The target is shikimate kinase from Pseudomonadota.

Target sequence: MIIGQAGSGKSTLARYIGRHGNLPVVHIDLIHWKTGWIERTQAEKTLLVLDAIAQDRWVFEGGNSTTYPQRMARADTLIWLDLPALLRLRRAVWRSVKHYGSNRPDLPKGCPERLDASFYRWIWRTRHSGRASLKNWFETAPPHLQKYHLQSKHDVMRWVHNTFPDT

Starting binder sequence: SKKRFFRVFKILAKEFLNDDGDDEDNFVILGTIIEIFLDEFGGENSKEFKKLVKSFSPDEREKFYRVFRRFLSA

Predicted structure:
């Protein structure tokens, strides 16, 4: 189970784990959105989340704190990607440049990458409150979870190397 | 491609140059866009940077240099 603010690299890490660990990858935004940027109801999202985590093997990345208790109960590992706000902002901007007018693997078809000023402002304005929320979830997570607090590119690379040493 | 990246960076920069948002938020975000652009296109003396700045209107260019001077000073 991977948590982190926008631009922390959750989707990239989840896909890496899925490839090298032979695990199905679940992206919250594929549950959150329908084609054309239509949001599912929370009830619909909860059912899809519960269906995904009923499987024995998975890597699940993304928000929706309503379902964190159920995901944490099923998971064996919790990864918090806690990268600096300026780095996350840089990554979000660069991702938009790379994928502008095309689909991302973590979004539905019919949800093209867009250049949205309000999104980048939201990342910056919520940098502290968003982090404080994730810190609370991470620190209060159930004791059965193996927890990893990754705070830099180096921490992420080290974790990946230790987990998949021959890849 | 770099040609596509140049076009997209130009669109994104103009979005913030013409935006009425909070000046401090716009400084951080536009500064980030400029930093990435300079890293991709060989710095402030590059042909691509000069081309980008020439593509701005007089009002856009004035705001751009106000942000850019602060960015270089930080």
């Amino acid at each position: 189970m991977i948590i982190g603010q926008a631009g922390s690299g959750k989707s990239t890490l989840a896909r890496y784990i899925g490839r090298h660990g032979n695990l199905p990858v679940v992206h919250i935004d594929l549950i959150h959105w329908k084609t054309g940027w239509i949001e599912r109801t929370q009830a619909e999202k909860t059912l899809l989340v519960l269906d995904a985590i009923a499987q024995d093997r998975w890597v699940f990345e993304g928000g929706n704190s309503t379902t964190y208790p159920q995901r944490m109960a099923r998971a064996d590992t919790l990864i918090w990607l806690d990268l600096p706000a300026l780095l996350r902002l840089r990554r979000a901007v660069w991702r938009s440049v790379k994928h502008y007018g095309s689909n991302r693997p973590d979004l539905p078809k019919g949800c093209p990458e867009r250049l949205d000023a309000s999104f980048y402002r939201w990342i910056w304005r919520t940098r502290h409150s968003g982090r404080a929320s994730l810190k609370n979830w991470f620190e209060t997570a159930p004791p059965h979870l193996q927890k990893y607090h990754l705070q830099s590119k180096h921490d992420v690379m080290r974790w990946v190397h230790n987990t998949f040493p021959d890849t | 491609s770099k040609k596509r990246f140049f076009r997209v960076f130009k669109i994104l920069a103009k979005e913030f140059l013409n935006d009425d948002g909070d000046d401090e938020d716009n400084f951080v975000i536009l500064g980030t866009i400029i930093e990435i652009f300079l890293d991709e296109f060989g710095g402030e003396n590059s042909k691509e940077f000069k081309k980008l700045v020439k593509s701005f209107s007089p009002d856009e260019r004035e705001k751009f240099y106000r942000v850019f001077r602060r960015f270089l000073s930080a």

All structures and binding outcomes described here are predictions from modeled complexes of target and binder, not measurements.

## Variant 1: positions 15 and 19

Replacing the binder's Glu15 with Tyr and Asp19 with Trp gives a variant predicted to match the starting design, which remains the reference, the best design so far. Tyr15, in the first helix, packs against the target's Ala117 as glutamate does. In the following loop, Trp19 trades a salt bridge with the target's Arg121 for packing against it. The binder's Arg4 also loses its hydrogen bond to the backbone of target Val97. The added aromatic surface brings no net benefit.

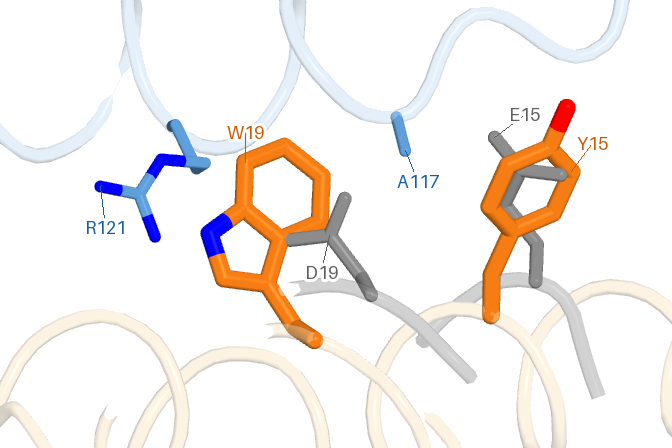
Glu15 to Tyr and Asp19 to Trp beside target Ala117 and Arg121, with old side chains gray, new ones orange and target residues blue. Throughout, dashed lines are the polar contacts of just the one model drawn; the description keeps to bonds found in a majority of the models.

## Variant 2: positions 5, 28 and 29

The variant combining Phe5 to Trp, Val28 to Gln and Ile29 to Phe looks like a large step backward in predicted binding. In the reference, Phe5 lies against the target's Trp94, Val97 and Lys98. In the binder's second helix, Val28 meets target Trp124, and Ile29 meets Leu89, Tyr120 and Arg121. The variant has no reliable pose. Three larger side chains may crowd the interface, but their effects cannot be separated.

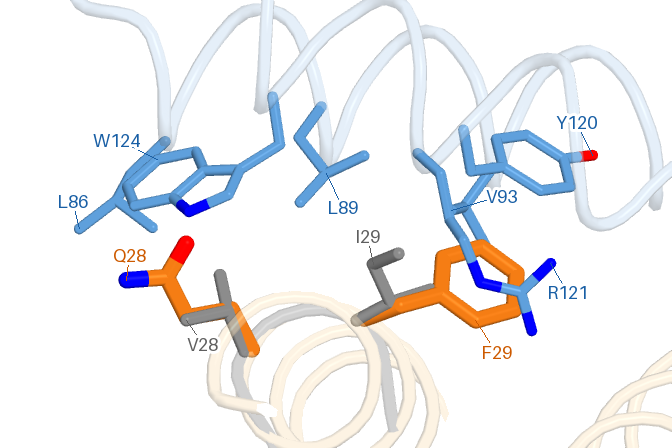
Ile29 to Phe and Val28 to Gln, laid onto the earlier design's pose, near target Leu89, Tyr120, Arg121 and Trp124.

## Variant 3: position 15

Following Glu15 to Asp, the binder is expected to bind about as tightly as the reference. Aspartate keeps the charge but is one methylene shorter, and only grazes the target's Ala117. That packing contact evidently contributes little.

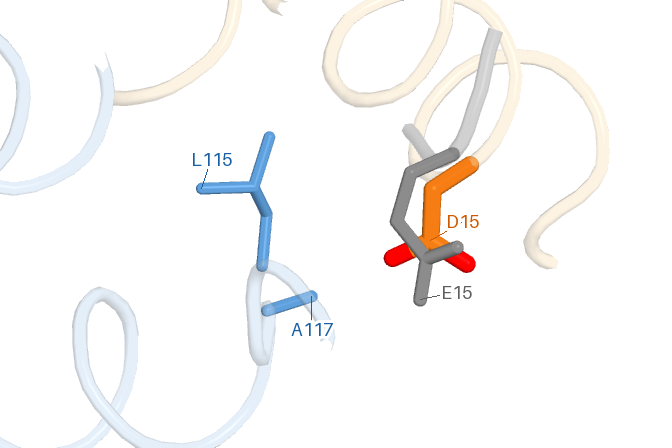
Glu15 to Asp beside target Leu115 and Ala117.

## Variant 4: positions 25 and 40

With Asp25 to Tyr and Glu40 to Lys, the binder's predicted hold on the target is far weaker. In the reference's second helix, Asp25 forms a salt bridge with the target's Arg125, and Glu40 packs against its Trp94. The variant cannot be placed with confidence. Removing two acids and adding a base plausibly suits this arginine-rich surface poorly, although either replacement could be responsible.

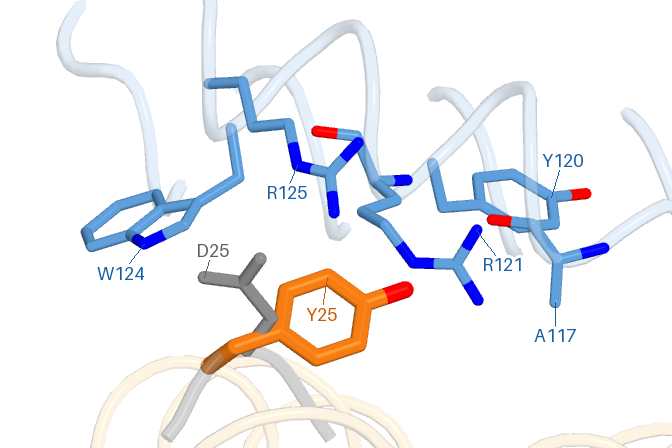
Asp25 to Tyr near target Tyr120, Arg121, Trp124 and Arg125.

## Variant 5: positions 4, 5 and 8

The variant carrying Arg4 to Glu, Phe5 to Gln and Val8 to Phe is predicted to engage the target about as strongly as the reference. Arg4's hydrogen bonds to the backbone of target Val97, Lys98 and Tyr100 give way to a glancing contact with Tyr100. Gln5 retains only target Val97, while Phe8 adds Ser96 to valine's contacts with Val97, Tyr100 and Leu115. Either this end of the first helix is permissive, or gains and losses cancel.

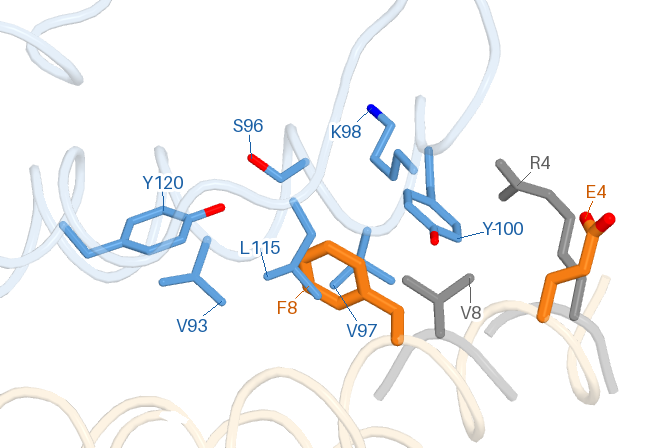
Val8 to Phe and Arg4 to Glu near target Ser96, Val97, Lys98, Tyr100 and Leu115.

## Variant 6: position 12

Leu12 to Tyr, in the first helix, is predicted to underperform the reference. Leucine packs against the target's Leu115 alone; tyrosine also reaches Ser96, Val97, Tyr100 and Tyr120, and hydrogen bonds to the last. However, the binder's Val8 loses target Leu115, and its Arg4 loses the bond to Val97. The ring may win its contacts by displacing its neighbors, so touching more of the target need not mean fitting it better.

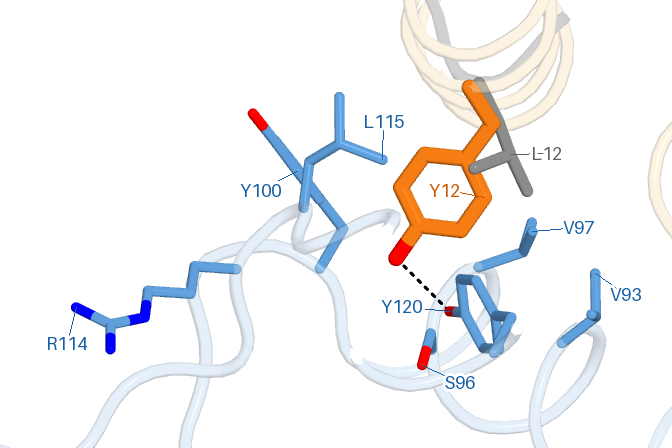
Leu12 to Tyr among target Ser96, Val97, Tyr100, Leu115 and Tyr120.

## Variant 7: positions 15, 19 and 73

Together, Glu15 to Ser, Asp19 to Ser and Ser73 to Ala leave predicted binding essentially level. Ser15 exchanges packing on the target's Ala117 for a hydrogen bond to the backbone of Leu115. Ser19 hydrogen bonds to target Arg121 in place of the salt bridge, and the backbone of binder Asp20 does so too. The binder's Phe16 loses target Tyr120, while position 73 makes no lasting contact either way. Neutral hydrogen bonds seem adequate substitutes here.

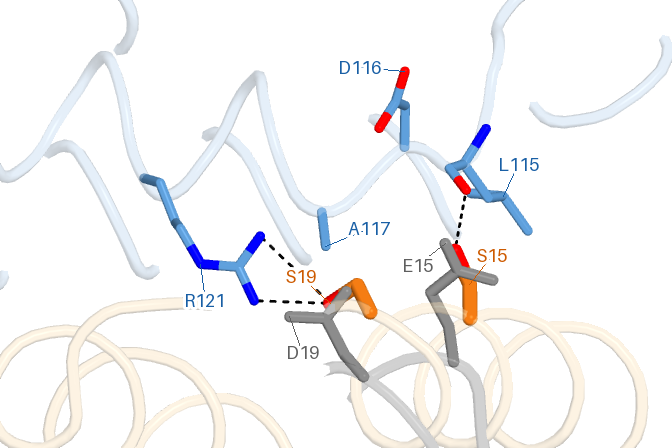
Glu15 to Ser and Asp19 to Ser beside target Leu115, Ala117 and Arg121.

## Variant 8: position 29

After Ile29 to Glu, the binder is expected to bind far less tightly. Isoleucine's contacts with the target's Leu89, Tyr120 and Arg121 give way to an uncertain pose. Although an arginine is close, the site probably demands nonpolar packing, and burying a carboxylate carries a heavy cost in lost hydration.

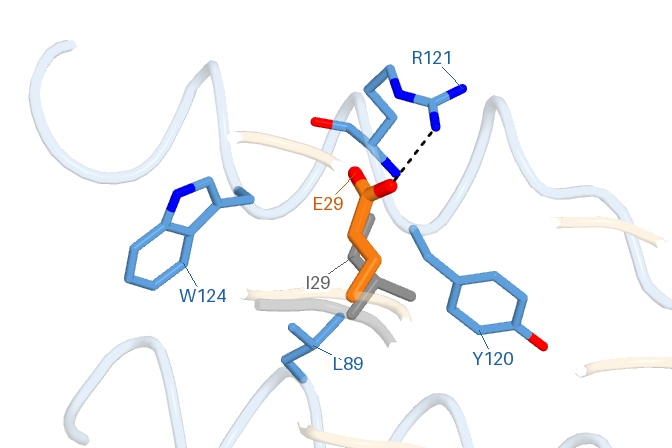
Ile29 to Glu near target Leu89, Tyr120, Arg121 and Trp124.

## Variant 9: position 32

In the Thr32 to Gly variant, the modeled hold on the target is much weaker. Threonine packs against the target's Leu89 and Arg90, whereas the glycine variant has no dependable binding mode. Glycine removes that packing surface and tends to destabilize helices, and both effects may matter in the binder's second helix.

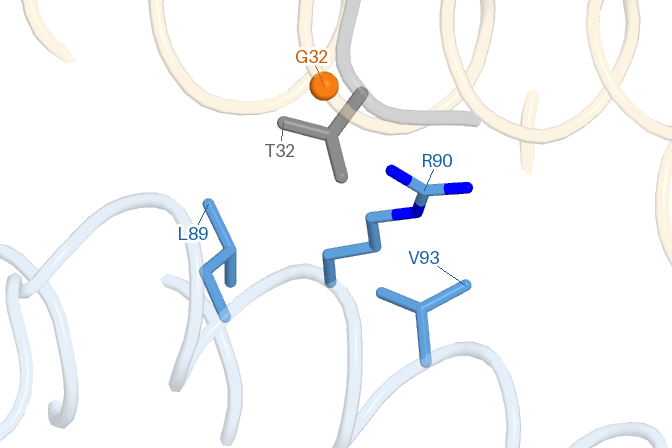
Thr32 to Gly near target Leu89, Arg90 and Val93.

## Variant 10: position 29

The Ile29 to Tyr variant is predicted to engage the target less strongly than the reference. Again no convincing pose replaces isoleucine's packing on target Leu89, Tyr120 and Arg121. The setback is smaller than with glutamate, but it suggests that shape matters alongside polarity: a broad, flat ring is a poor substitute for a compact, branched chain.

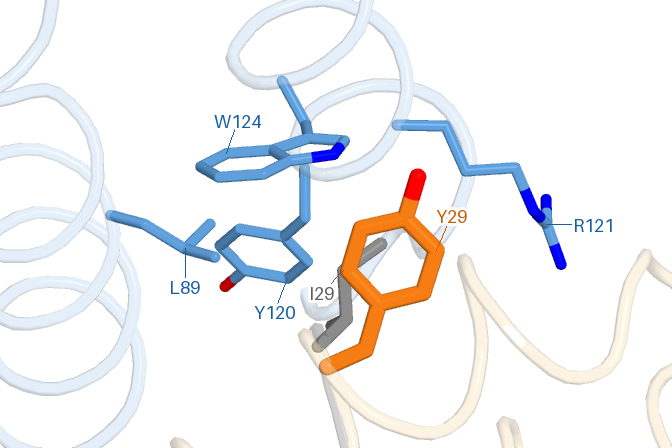
Ile29 to Tyr near target Leu89, Tyr120, Arg121 and Trp124.

## Variant 11: position 35

Glu35 to Trp is predicted to outperform the reference, and this variant takes its place. Glutamate, in the second helix, forms a salt bridge with the target's Arg90; tryptophan instead packs against both Arg90 and Leu86. An indole ring can cover nonpolar surface and lie favorably along an arginine, while the binder's Asp39 still supplies a countercharge. This probably explains the gain, which comes despite binder Arg4 losing its bond to target Val97.

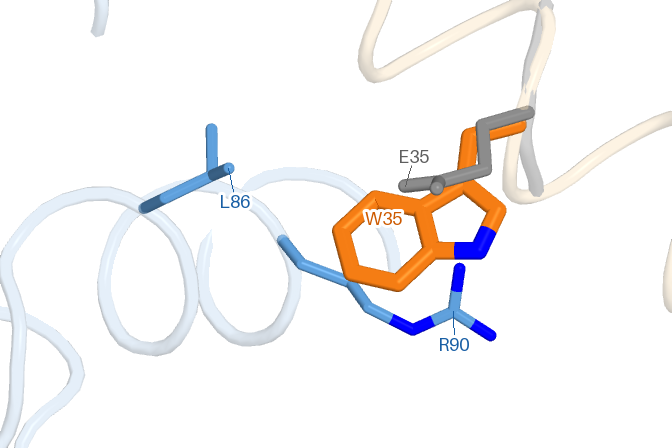
Glu35 to Trp beside target Leu86 and Arg90.

## Variant 12: positions 4, 35 and 36

The combination of Arg4 to Lys, Trp35 to Ser and Ile36 to Val looks neutral in predicted binding, so the reference keeps Trp35. Lys4 packs on the target's Tyr100 and bonds to its backbone, but no longer to that of Lys98. Ser35 replaces the ring's packing with a hydrogen bond to target Arg90. Val36 preserves contacts with target Arg90, Val93 and Trp94, and binder Ile33 now reaches Val93. In this combination, tryptophan is dispensable.

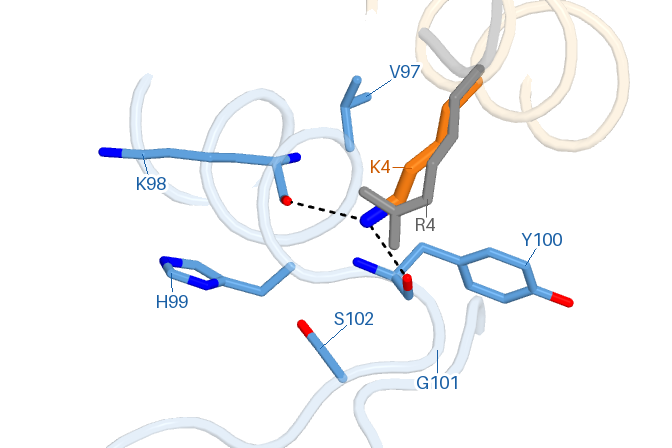
Arg4 to Lys beside target Val97, Lys98 and Tyr100.

## Variant 13: positions 5 and 25

Following Phe5 to Val and Asp25 to Glu, the binder is expected to bind more tightly, and both replacements enter the reference. Val5 keeps only the target's Trp94, giving up Val97 and Lys98, and binder Leu12 loses target Leu115. Glu25 forms salt bridges with both target Arg121 and Arg125, where aspartate reaches only Arg125. The longer acid offers an attractive explanation, but neither replacement is tested alone.

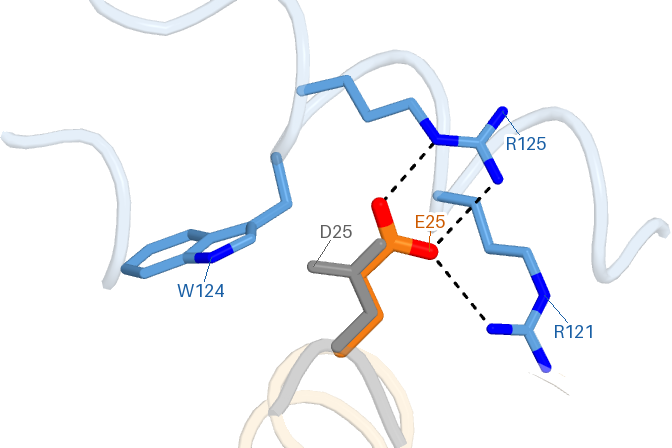
Asp25 to Glu beside target Arg121, Trp124 and Arg125.

## Variant 14: positions 28 and 36

With Val28 to Thr and Ile36 to Val, the predicted hold on the target is weaker. Both positions keep their target partners: Trp124 for Thr28, and Arg90, Val93 and Trp94 for Val36. Elsewhere, binder Asn26 loses its hydrogen bond to target Arg121, and Val5 shifts from target Trp94 to Val97. Since Val36 is tolerated in variant 12, suspicion falls on the hydroxyl that replaces a methyl beside Trp124, though the backgrounds differ.

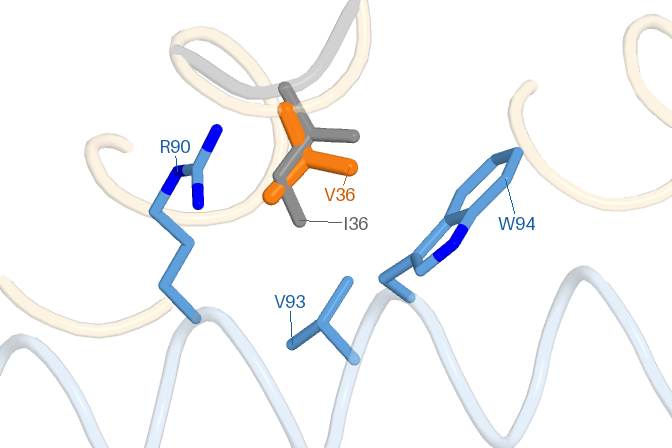
Ile36 to Val beside target Arg90, Val93 and Trp94.

## Variant 15: positions 8, 22 and 65

The variant with Val8 to Ala, Asp22 to Glu and Tyr65 to Leu is predicted to engage the target more strongly, and becomes the reference. Ala8 keeps target Val97 and Tyr100 but releases Leu115. Glu22, in the loop, loses aspartate's faint contact with target Arg121, and position 65 has no persistent target contact with either residue.

Along the first helix, Val5, Ile11 and Glu15 gain packing on target Val97, Tyr100 and Ala117, respectively, while binder Asp19 loses its salt bridge. Alanine may let the helix settle differently, but the contacts do not establish which replacement helps.

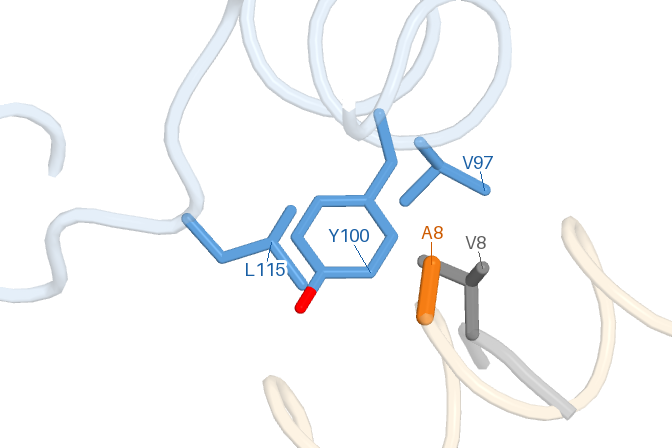
Val8 to Ala beside target Val97, Tyr100 and Leu115.

## Variant 16: positions 26, 28 and 35

Asn26 to Pro, Val28 to Thr and Trp35 to Gly together are predicted to fall far below the reference. Pro26 loses asparagine's hydrogen bond to the target's Arg121, Thr28 still meets target Trp124, and Gly35 scarcely reaches Arg90. Binder Glu25 also loses its salt bridge to Arg121, while Asp19 regains one. Proline and glycine may both unsettle the second helix, compounding the lost contacts.

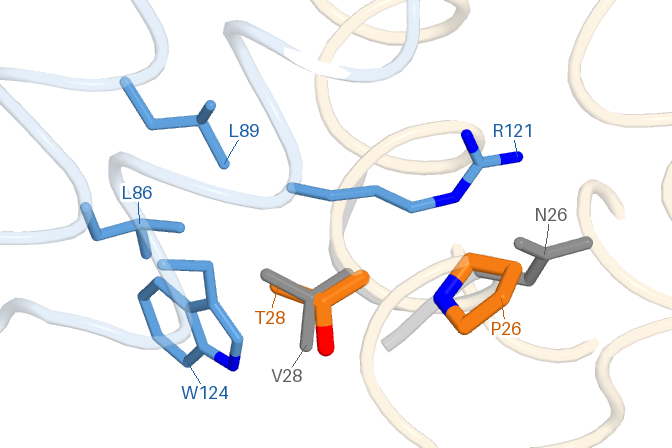
Val28 to Thr and Asn26 to Pro near target Leu89, Arg121 and Trp124.

## Variant 17: position 73

Ser73 to Ala appears to make no appreciable difference to predicted binding, and is not adopted. Neither side chain, near the end of the binder's fourth helix, stays in contact with the target.

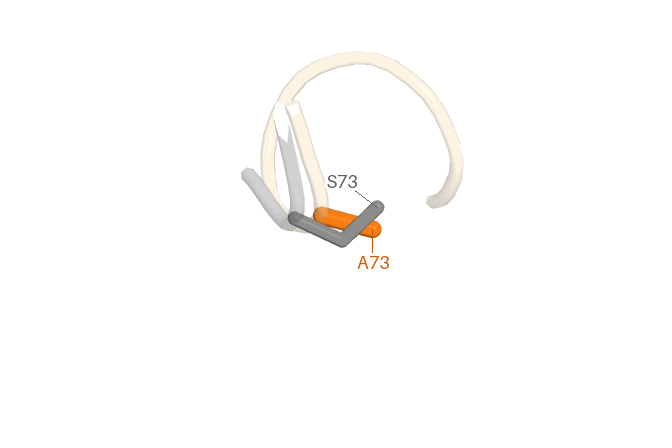
Ser73 to Ala, with no target residue close enough to be drawn.

## Variant 18: positions 5 and 29

After Val5 to Leu and Ile29 to Leu, the binder is expected to bind less tightly than the reference. Leu5 adds target Trp94 to Val97, and Leu29 adds target Leu89 to Tyr120 and Arg121. However, binder Glu25 loses target Trp124, and Glu15 leaves target Ala117 and approaches the like-charged Asp116. That repulsion, or altered branching at position 29, may outweigh the extra packing; the two replacements cannot be judged separately.

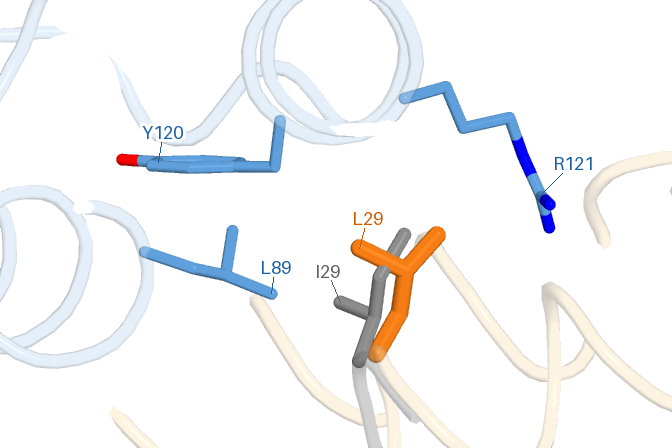
Ile29 to Leu beside target Leu89, Tyr120 and Arg121.

## What the target asks of a binder

The best design overall is variant 15, carrying Phe5 to Val, Val8 to Ala, Asp22 to Glu, Asp25 to Glu, Glu35 to Trp and Tyr65 to Leu. It is predicted to bind far better than the starting design, through a confidently modeled interface.

Final binder sequence: SKKRVFRAFKILAKEFLNDDGEDEENFVILGTIIWIFLDEFGGENSKEFKKLVKSFSPDEREKFLRVFRRFLSA

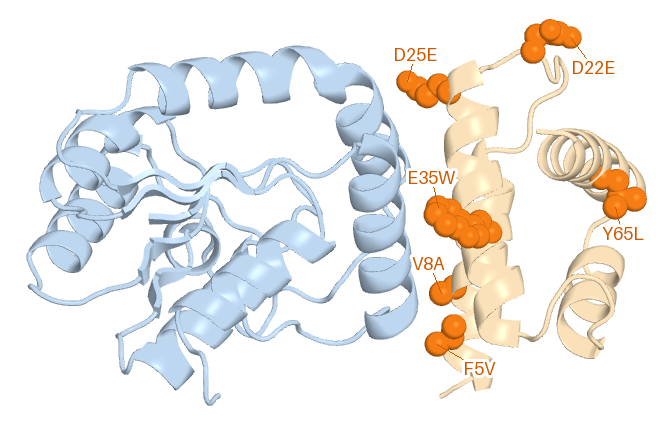
The whole final complex, with the target pale blue, the binder pale orange and side chains that differ from the start as orange spheres.

The predictions favor a second helix that combines close packing with well-placed acids. Binder Ile29 fits against target Tyr120 and Arg121, Thr32 against Leu89 and Arg90, Val28 against Trp124, and Ile36 against Arg90, Val93 and Trp94. Around them, the binder meets the target's arginines: Glu25 bridges Arg121 and Arg125, Asn26 hydrogen bonds to Arg121, and Trp35 and Asp39 attend Arg90 with a ring and a charge.

On the first helix, the favored design places small side chains at positions 5 and 8, beside target Val97. Binder Phe9, Ile11, Leu12 and Phe16 provide nonpolar cover from target Trp94 across to Tyr120. Positions 15 and 19 accept varied chemistry.

The predictions argue against charged or aromatic residues at position 29, tyrosine at 12 and glycine at 32. Less certainly, because the evidence comes from combined replacements, they also discourage polar residues at 28, removal of the acids at 25 and 40, and further helix-breaking residues in the second helix.